# Fitting a helical minibinder to an arginine-edged HEPN surface

The SAV-6107-like HEPN domain-containing protein from Streptomyces poses a problem of mixed chemistry. Its site sets leucine, valine, alanine and glycine among many arginines, so a partner has to cover nonpolar surface while accommodating the charges nearby. All structures and binding effects here are model predictions, and experiments might show something different.

Target sequence: MRAEAPVHRWPDVGRMVDWRSADALVLTADSVLNRAVEAPPARELVEERSRRLRRGLGEWCEVFAGATHPGARALVRAGRRRVSRPEGGGGEENAWLVLRQVAALVRGFHDLAVRLRGHEGAESP

Starting binder, 76 residues with two helices joined by a loop: MKKKKEKKKKLKKLKKRLKNLKKFFKDDEKDFKEDKRTASPEDRPTFKKYMKTLKKLFDEFMKFLKKEIKKVKKKK

Modelled complex:
């Protein structure tokens, strides 16, 4: 019997995540990351993308808030640092740089959640 | 000269952004380094990927800002 304490507490991502919305959001994150860093889009687009990606990142941080795994906790801390800093302060160029970081974290959370969902699915008959 | 004053101000602004970027990455790197060794083997590749992605973005931003600083120093 492996009666050891639960090694890590993970969210039930299959039940907690709106996968249609999450999948759509990660496509937005990918479009940000695929764009060249030296070619920022228009300010209006950066702000629009930032609003959506920061909201989604905040939701991811809430999904993983109770996770005890050190890597998940680091992702949550990194995400909360970006979510709590409105529009990146310091102007348009800084906002674009921060948006790319937010997008990378959204992609990271999405990858992690997909991996966890796959593990849960393996238990299915 | 007016143009020299604008150049100095722009340079100062760019250098400040470089410092802010370093701080963002330093905080992320600290968190990930401290936790990397405790990740289970099955999760380690995922967290390594996150760190690699953030490092790549950091390097891109560093390169971009350094280029802008060089341009301003050459009176552009």
């Amino acid at each position: 019997m492996r009666a050891e304490a639960p090694v890590h507490r993970w969210p039930d991502v299959g039940r907690m995540v709106d996968w249609r919305s999450a999948d759509a959001l990660v496509l937005t994150a990918d479009s940000v990351l695929n764009r060249a860093v030296e070619a920022p889009p228009a300010r209006e687009l950066v702000e629009e993308r930032s609003r959506r990606l920061r909201r989604g990142l905040g939701e991811w941080c809430e999904v993983f808030a109770g996770a005890t795994h050190p890597g998940a906790r680091a992702l949550v801390r990194a995400g909360r640092r970006r979510v709590s800093r409105p529009e990146g302060g310091g102007g348009e160029e800084n906002a674009w740089l921060v948006l790319r970081q937010v997008a990378a974290l959204v992609r990271g959370f999405h990858d992690l959640a997909v991996r966890l969902r796959g593990h849960e699915g393996a238990e299915s008959p | 000269m007016k143009k020299k004053k604008e150049k100095k101000k722009k340079l100062k602004k760019l250098k400040k952004r470089l410092k802010n970027l370093k701080k963002f990455f330093k905080d992320d790197e600290k968190d990930f380094k401290e936790d990397k060794r405790t990740a289970s083997p099955e999760d380690r590749p995922t967290f390594k990927k996150y760190m690699k992605t953030l490092k790549k973005l950091f390097d891109e931003f560093m390169k971009f800002l350094k280029k802008e600083i060089k341009k301003v120093k050459k009176k552009k």

Each round mutates the best design so far and is compared with it.

## Round 1: F24M+D31E+E42R+F61Y

Binder F24 grazes target R82 and Q101, D31 pairs with target R77 and R81, and the backbone of loop residue E42 bonds to target R115. On helix 2, F61 lies against target V37, L97 and R100.

Computed binding is about unchanged, and the starting design stays. Y61 gains a hydrogen bond to target N94, while R42 puts positive charge beside target R115, so gains and losses may cancel.

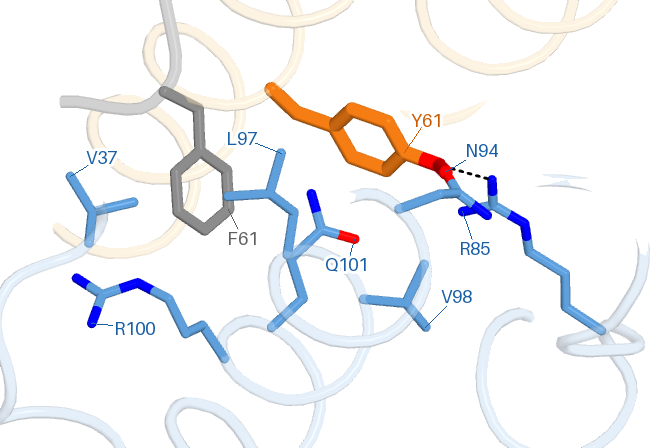
F61Y near target V37, N94, L97 and R100, with the old side chain gray, the new one orange and target residues blue. Each close-up shows one of several predicted models, with close polar atoms joined by dashes; some don't hold up in repeat predictions, and the text doesn't count them.

## Round 2: R17S+L21F+D43S+L57A

Binder R17 and D43 form salt bridges with target E93 and R115, respectively. L21 skims target Q101, and L57 rests on target L33 and R100.

The variant underperforms in silico and is dropped. It has no reliable modelled placement; removing two ion pairs and shortening a leucine could each contribute.

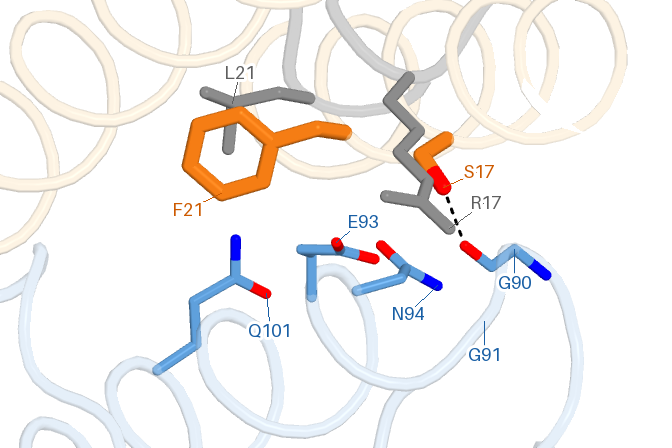
R17S+L21F near target G90, E93, N94 and Q101.

## Round 3: D28I+E42K+L57R+F64E

Binder D28 bridges target R81 and R82, E42 bonds to target R115, and L57 meets target L33 and R100. F64 has no consistent partner.

The predicted effect is negative, so the set is discarded. The pose is uncertain, but losing acids and adding bases near arginines plausibly hurts.

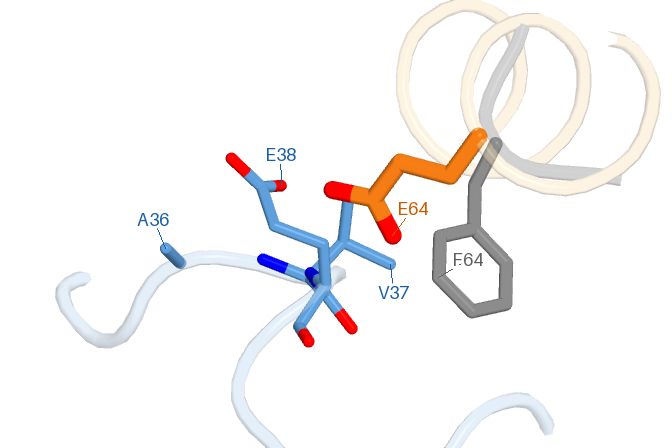
F64E, with the variant overlaid on the earlier design's pose, near target A36, V37 and E38.

## Round 4: D35M+A39H+F47T+Y50L

Binder D35 pairs with target R77, and loop residue A39 brushes target H69. On helix 2, F47 covers target H69, G71, A72 and L75, while Y50 bonds to the target backbone at G108 and L112.

Computed binding holds roughly level, and nothing is adopted. With no dependable pose, contacts cannot explain this tolerance.

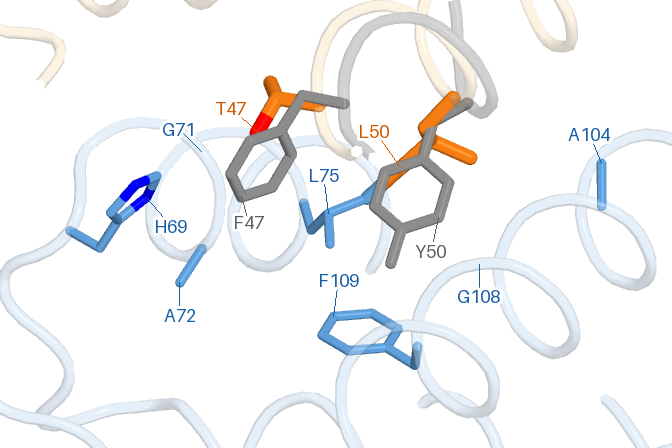
F47T+Y50L near target H69, G71, L75 and G108.

## Round 5: F61S

The ring of binder F61, lying on target V37, L97 and R100, gives way to a small hydroxyl side chain.

Computed binding goes up sharply, and F61S is carried forward. S61 touches only target L97, and binder D27 gains a salt bridge to target R81. The ring may have kept the helices from settling: a contact is not necessarily a benefit.

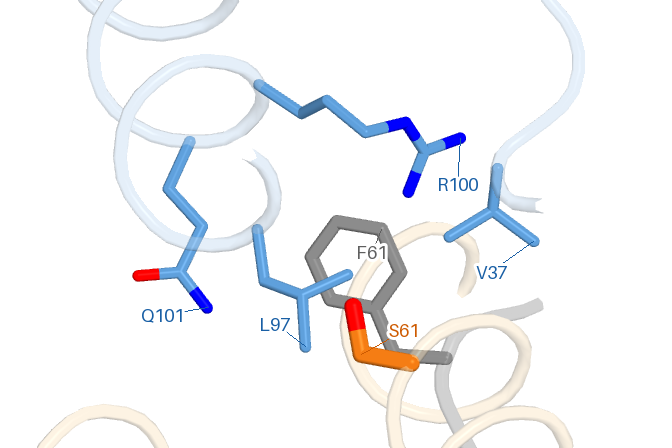
F61S near target V37, L97, R100 and Q101.

## Round 6: R17A+D28W+D35I+F64N

Binder R17 now hydrogen-bonds to target E93 and N94, and D28 pairs with target R81 and R82. D35 sits on target P70 and G71, and F64 now reaches target V37, E38 and L97.

This is a far poorer predicted binder and is set aside. A17 loses its hydrogen bonds, W28 trades salt bridges for target A74 and L75, and N64 retains only target V37. I35 keeps the same neighbours. Lost polar pairing and packing probably share the blame.

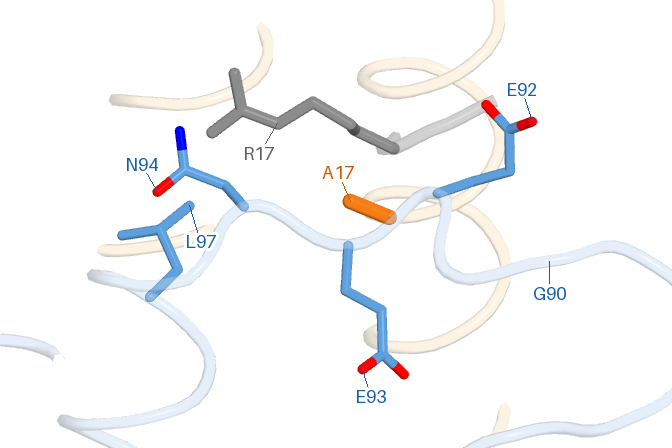
R17A near target G90, E93 and N94.

## Round 7: R17F+L21R+E60N+F64Y

On helix 1, binder R17 engages target E93 and N94, and L21 touches target L97. On helix 2, E60 pairs with target R100, and F64 covers target V37, E38 and L97.

The predicted effect is strongly negative, and the set is rejected. R21 approaches the like charge of target R82, F17 makes no hydrogen bonds, and N60 loses the salt bridge. Y64 preserves the ring's contacts, making the other mutations likelier causes.

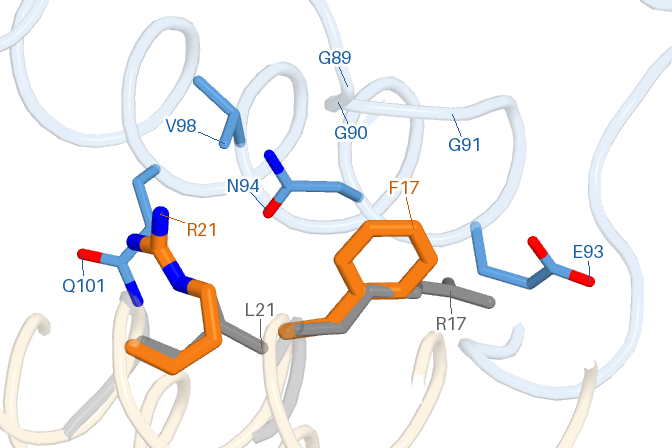
R17F+L21R near target E93, N94, V98 and Q101.

## Round 8: L57F+E60Q

Both binder residues face target R100: L57 leans on it and on target L33, while E60 pairs with its charge.

The predicted effect is about neutral, and neither is kept. F57 additionally reaches target A104, and Q60 substitutes a hydrogen bond for the salt bridge. Extra packing may offset weaker electrostatics.

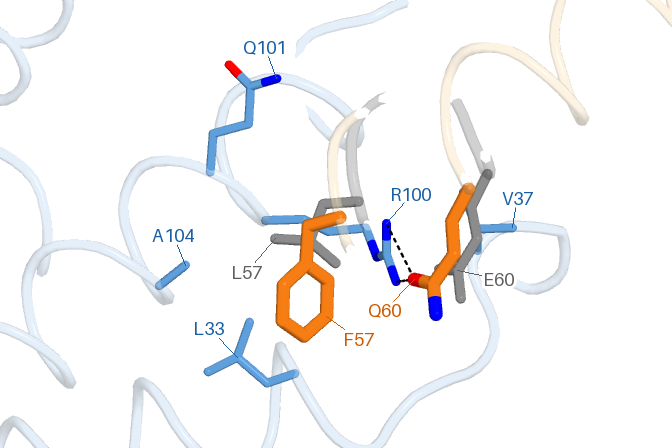
L57F+E60Q near target L33, V37, R100 and A104.

## Round 9: K10R+F64Y

Binder K10, early in helix 1, has no lasting contact; F64 lies over target V37, E38 and L97.

The pair outperforms the best design so far in silico and is retained. Y64 has the same partners, and R10 still has none, so the contacts neither explain the gain nor assign it to one mutation.

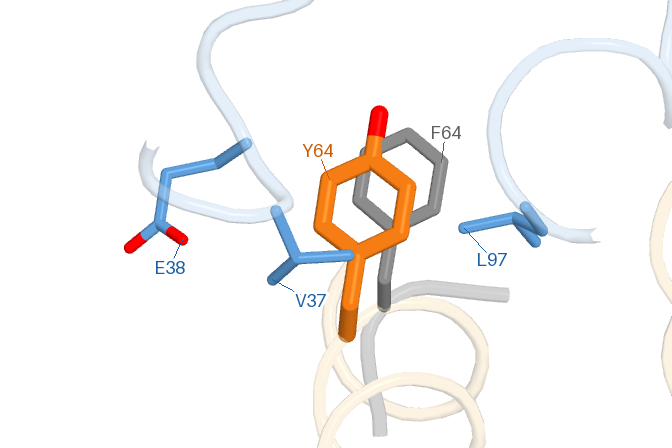
F64Y near target V37, E38 and L97.

## Round 10: R17N

At this stage, binder R17 rests against target E93 and N94 without a salt bridge.

The mutant is a better predicted binder, and N17 stays. It bonds to the backbone of target G90, while binder K16 and N20 gain bonds to target G88 and N94, respectively. The shorter amide probably lets helix 1 fit closer to this glycine-rich loop.

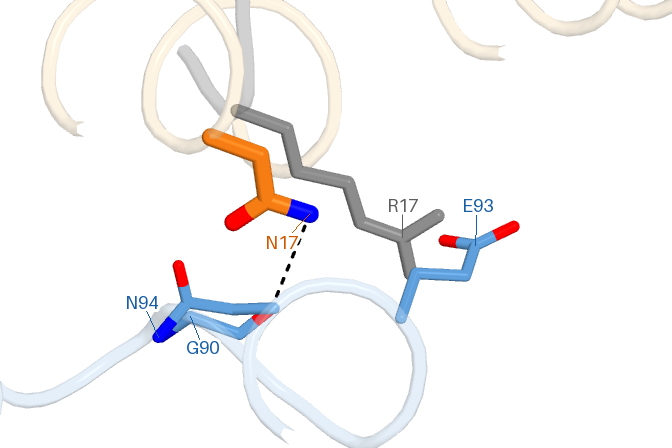
R17N near target G90, E93 and N94.

## Round 11: F47T

Binder F47, near the start of helix 2, spans target H69, G71, A72 and L112.

Computed binding goes down, so F47 remains. T47 only skims target P70 and G71, and binder F32 loses target L75. Threonine seems too small to cover this patch with its present neighbours.

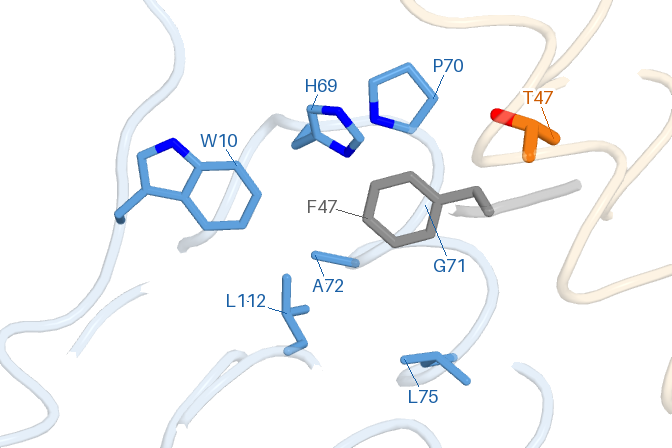
F47T near target H69, G71, A72 and L112.

## Round 12: L57R

Binder L57 lies midway along helix 2, against target L33 and R100.

The mutant underperforms in silico and is not kept. R57 still touches target L33 but brings its charge close to target R100. Repulsion is the likely cost, perhaps in round 3 as well.

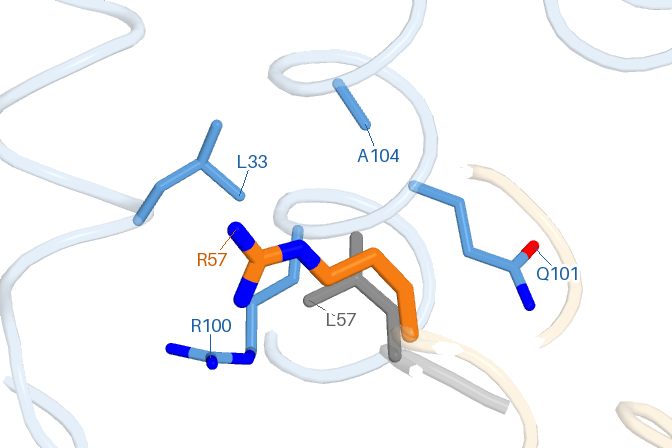
L57R near target L33, R100, Q101 and A104.

## Round 13: N17S+S61Q

Binder N17 bonds to the backbone of target G90, and S61 touches target L97.

Predicted binding scarcely moves, leaving N17 and S61 in place. S17 bonds to target N94, and Q61 to target Q101 and the L97 backbone. Both positions appear to accept other neutral polar residues, at least together.

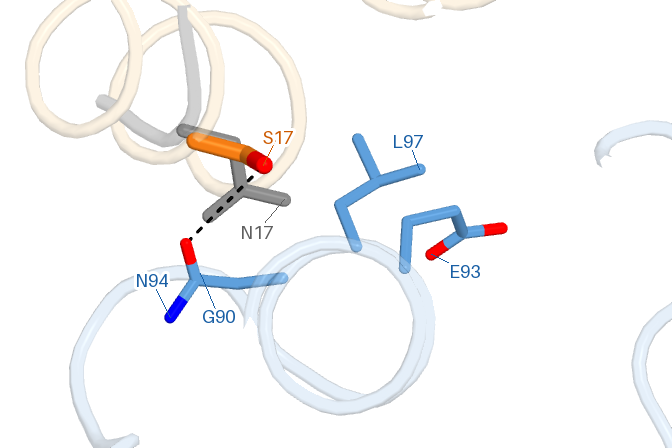
N17S near target G90, E93, N94 and L97.

## Round 14: T46F

Binder T46, on helix 2, hydrogen-bonds to target R115.

The mutant performs about equally in silico and is not adopted. F46 exchanges that bond for packing against target L112, apparently an even trade.

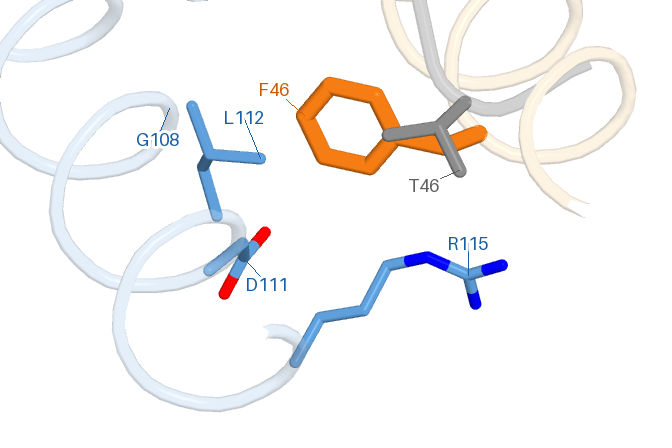
T46F near target G108, D111, L112 and R115.

## Round 15: K49S

Binder K49, paired with target D111 in the starting design, now has no steady partner.

The predicted effect is negative, and lysine stays. S49 also lacks a partner, but binder F47 loses target A72 and L112, and Y50 loses its bond to target L112. The cost may be indirect, through the stability or seating of helix 2.

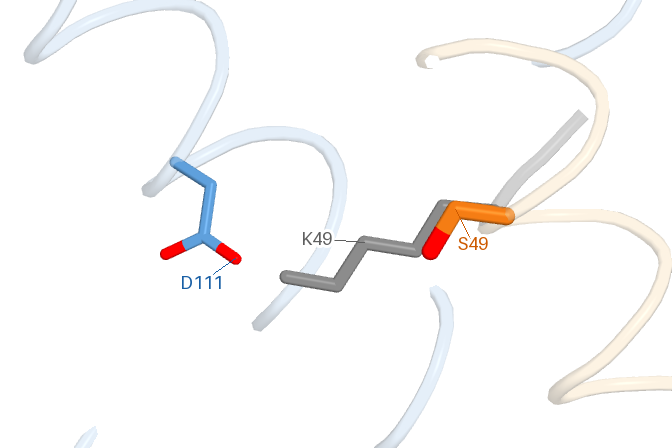
K49S near target D111.

## Round 16: L21H+T46F+F47T+Y50L

Binder L21 touches target L97, and T46 bonds to target R115. F47 covers target H69, G71, A72 and L112, while Y50 meets target L75 and bonds to the G108 and L112 backbone.

Computed binding goes up, and all four mutations are carried forward. H21 adds hydrogen bonds to target N94 and Q101. F46 spreads across target L75, G108, D111 and L112, L50 meets target L75 and G108, and T47 hardly makes contact.

Alone, T46F is neutral and F47T unfavorable. Smaller neighbours may give the new ring room, although the gain could also come from H21.

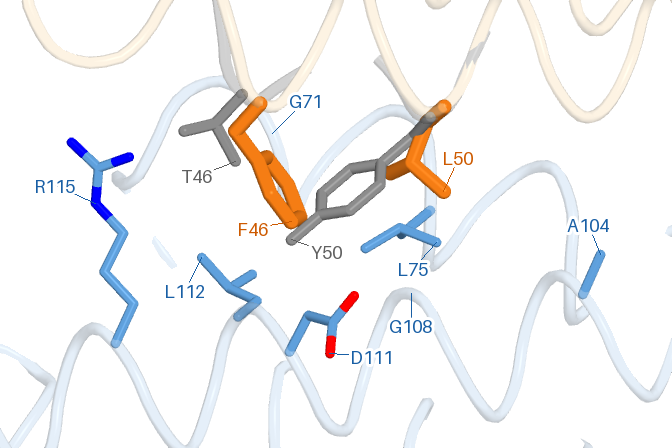
T46F+Y50L near target L75, G108, D111 and L112.

## Round 17: E68Q

Binder E68, late in helix 2, sits near another acid, target E93.

Computed binding is essentially level, so E68 remains. Q68 removes the like charge and only brushes target E93, suggesting that this repulsion costs little.

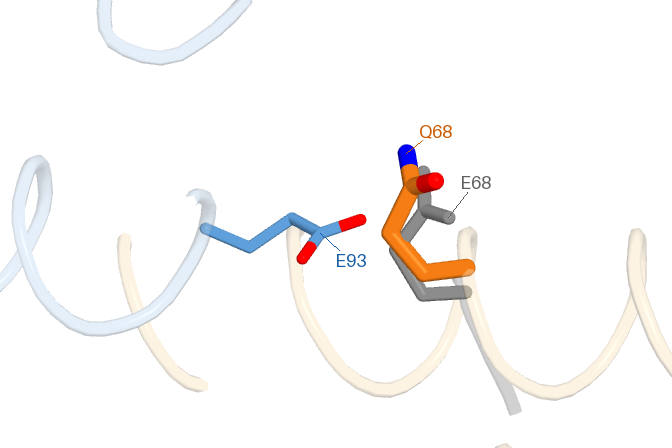
E68Q near target E93.

## Round 18: D27Y+F32Y

On helix 1, binder D27 pairs with target R81, and F32 covers target A74 and L75.

The result is a poorer predicted binder and is discarded. Y27 touches target R81 without a salt bridge, and Y32 has no stable contact. Either the lost charge or a hydroxyl at a nonpolar patch could be responsible.

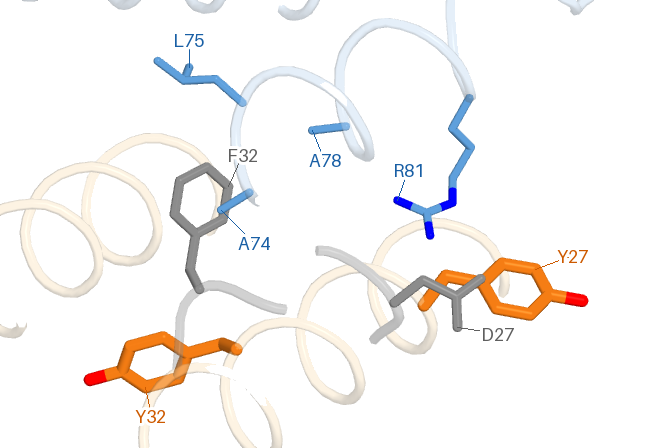
D27Y+F32Y near target A74, L75, A78 and R81.

## What this target wants from a binder

The best design overall comes from round 16 and is a far better predicted binder than the start. It carries K10R+R17N+L21H+T46F+F47T+Y50L+F61S+F64Y.

Final sequence: MKKKKEKKKRLKKLKKNLKNHKKFFKDDEKDFKEDKRTASPEDRPFTKKLMKTLKKLFDESMKYLKKEIKKVKKKK

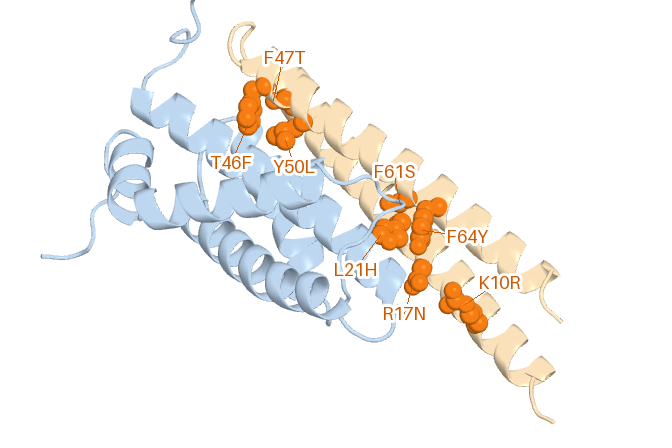
The final complex, with the target pale blue, the binder pale orange and side chains that differ from the start as orange spheres.

The predictions most clearly favor neutral polar residues at binder positions 61 and 17, where serine beside target L97 and asparagine beside target G90 each help as single mutations. Hydrogen-bonding H21 and aromatic Y64 fit nearby, although their support comes only from combinations.

The favored design meets the target's arginines with acids: binder D27, D28, D31 and D35 face target R73, R77, R81 and R82, while binder D43 and E60 pair with target R115 and R100. Nonpolar binder F32, F46 and L50 gather around target L75, and L57 covers target L33.

The predictions argue against phenylalanine at binder position 61, positive charge at 57 and possibly 21, serine at 49, and removing the ring at 47 without repacking its neighbours. Combined mutations also suggest keeping the acids at 27 and 28.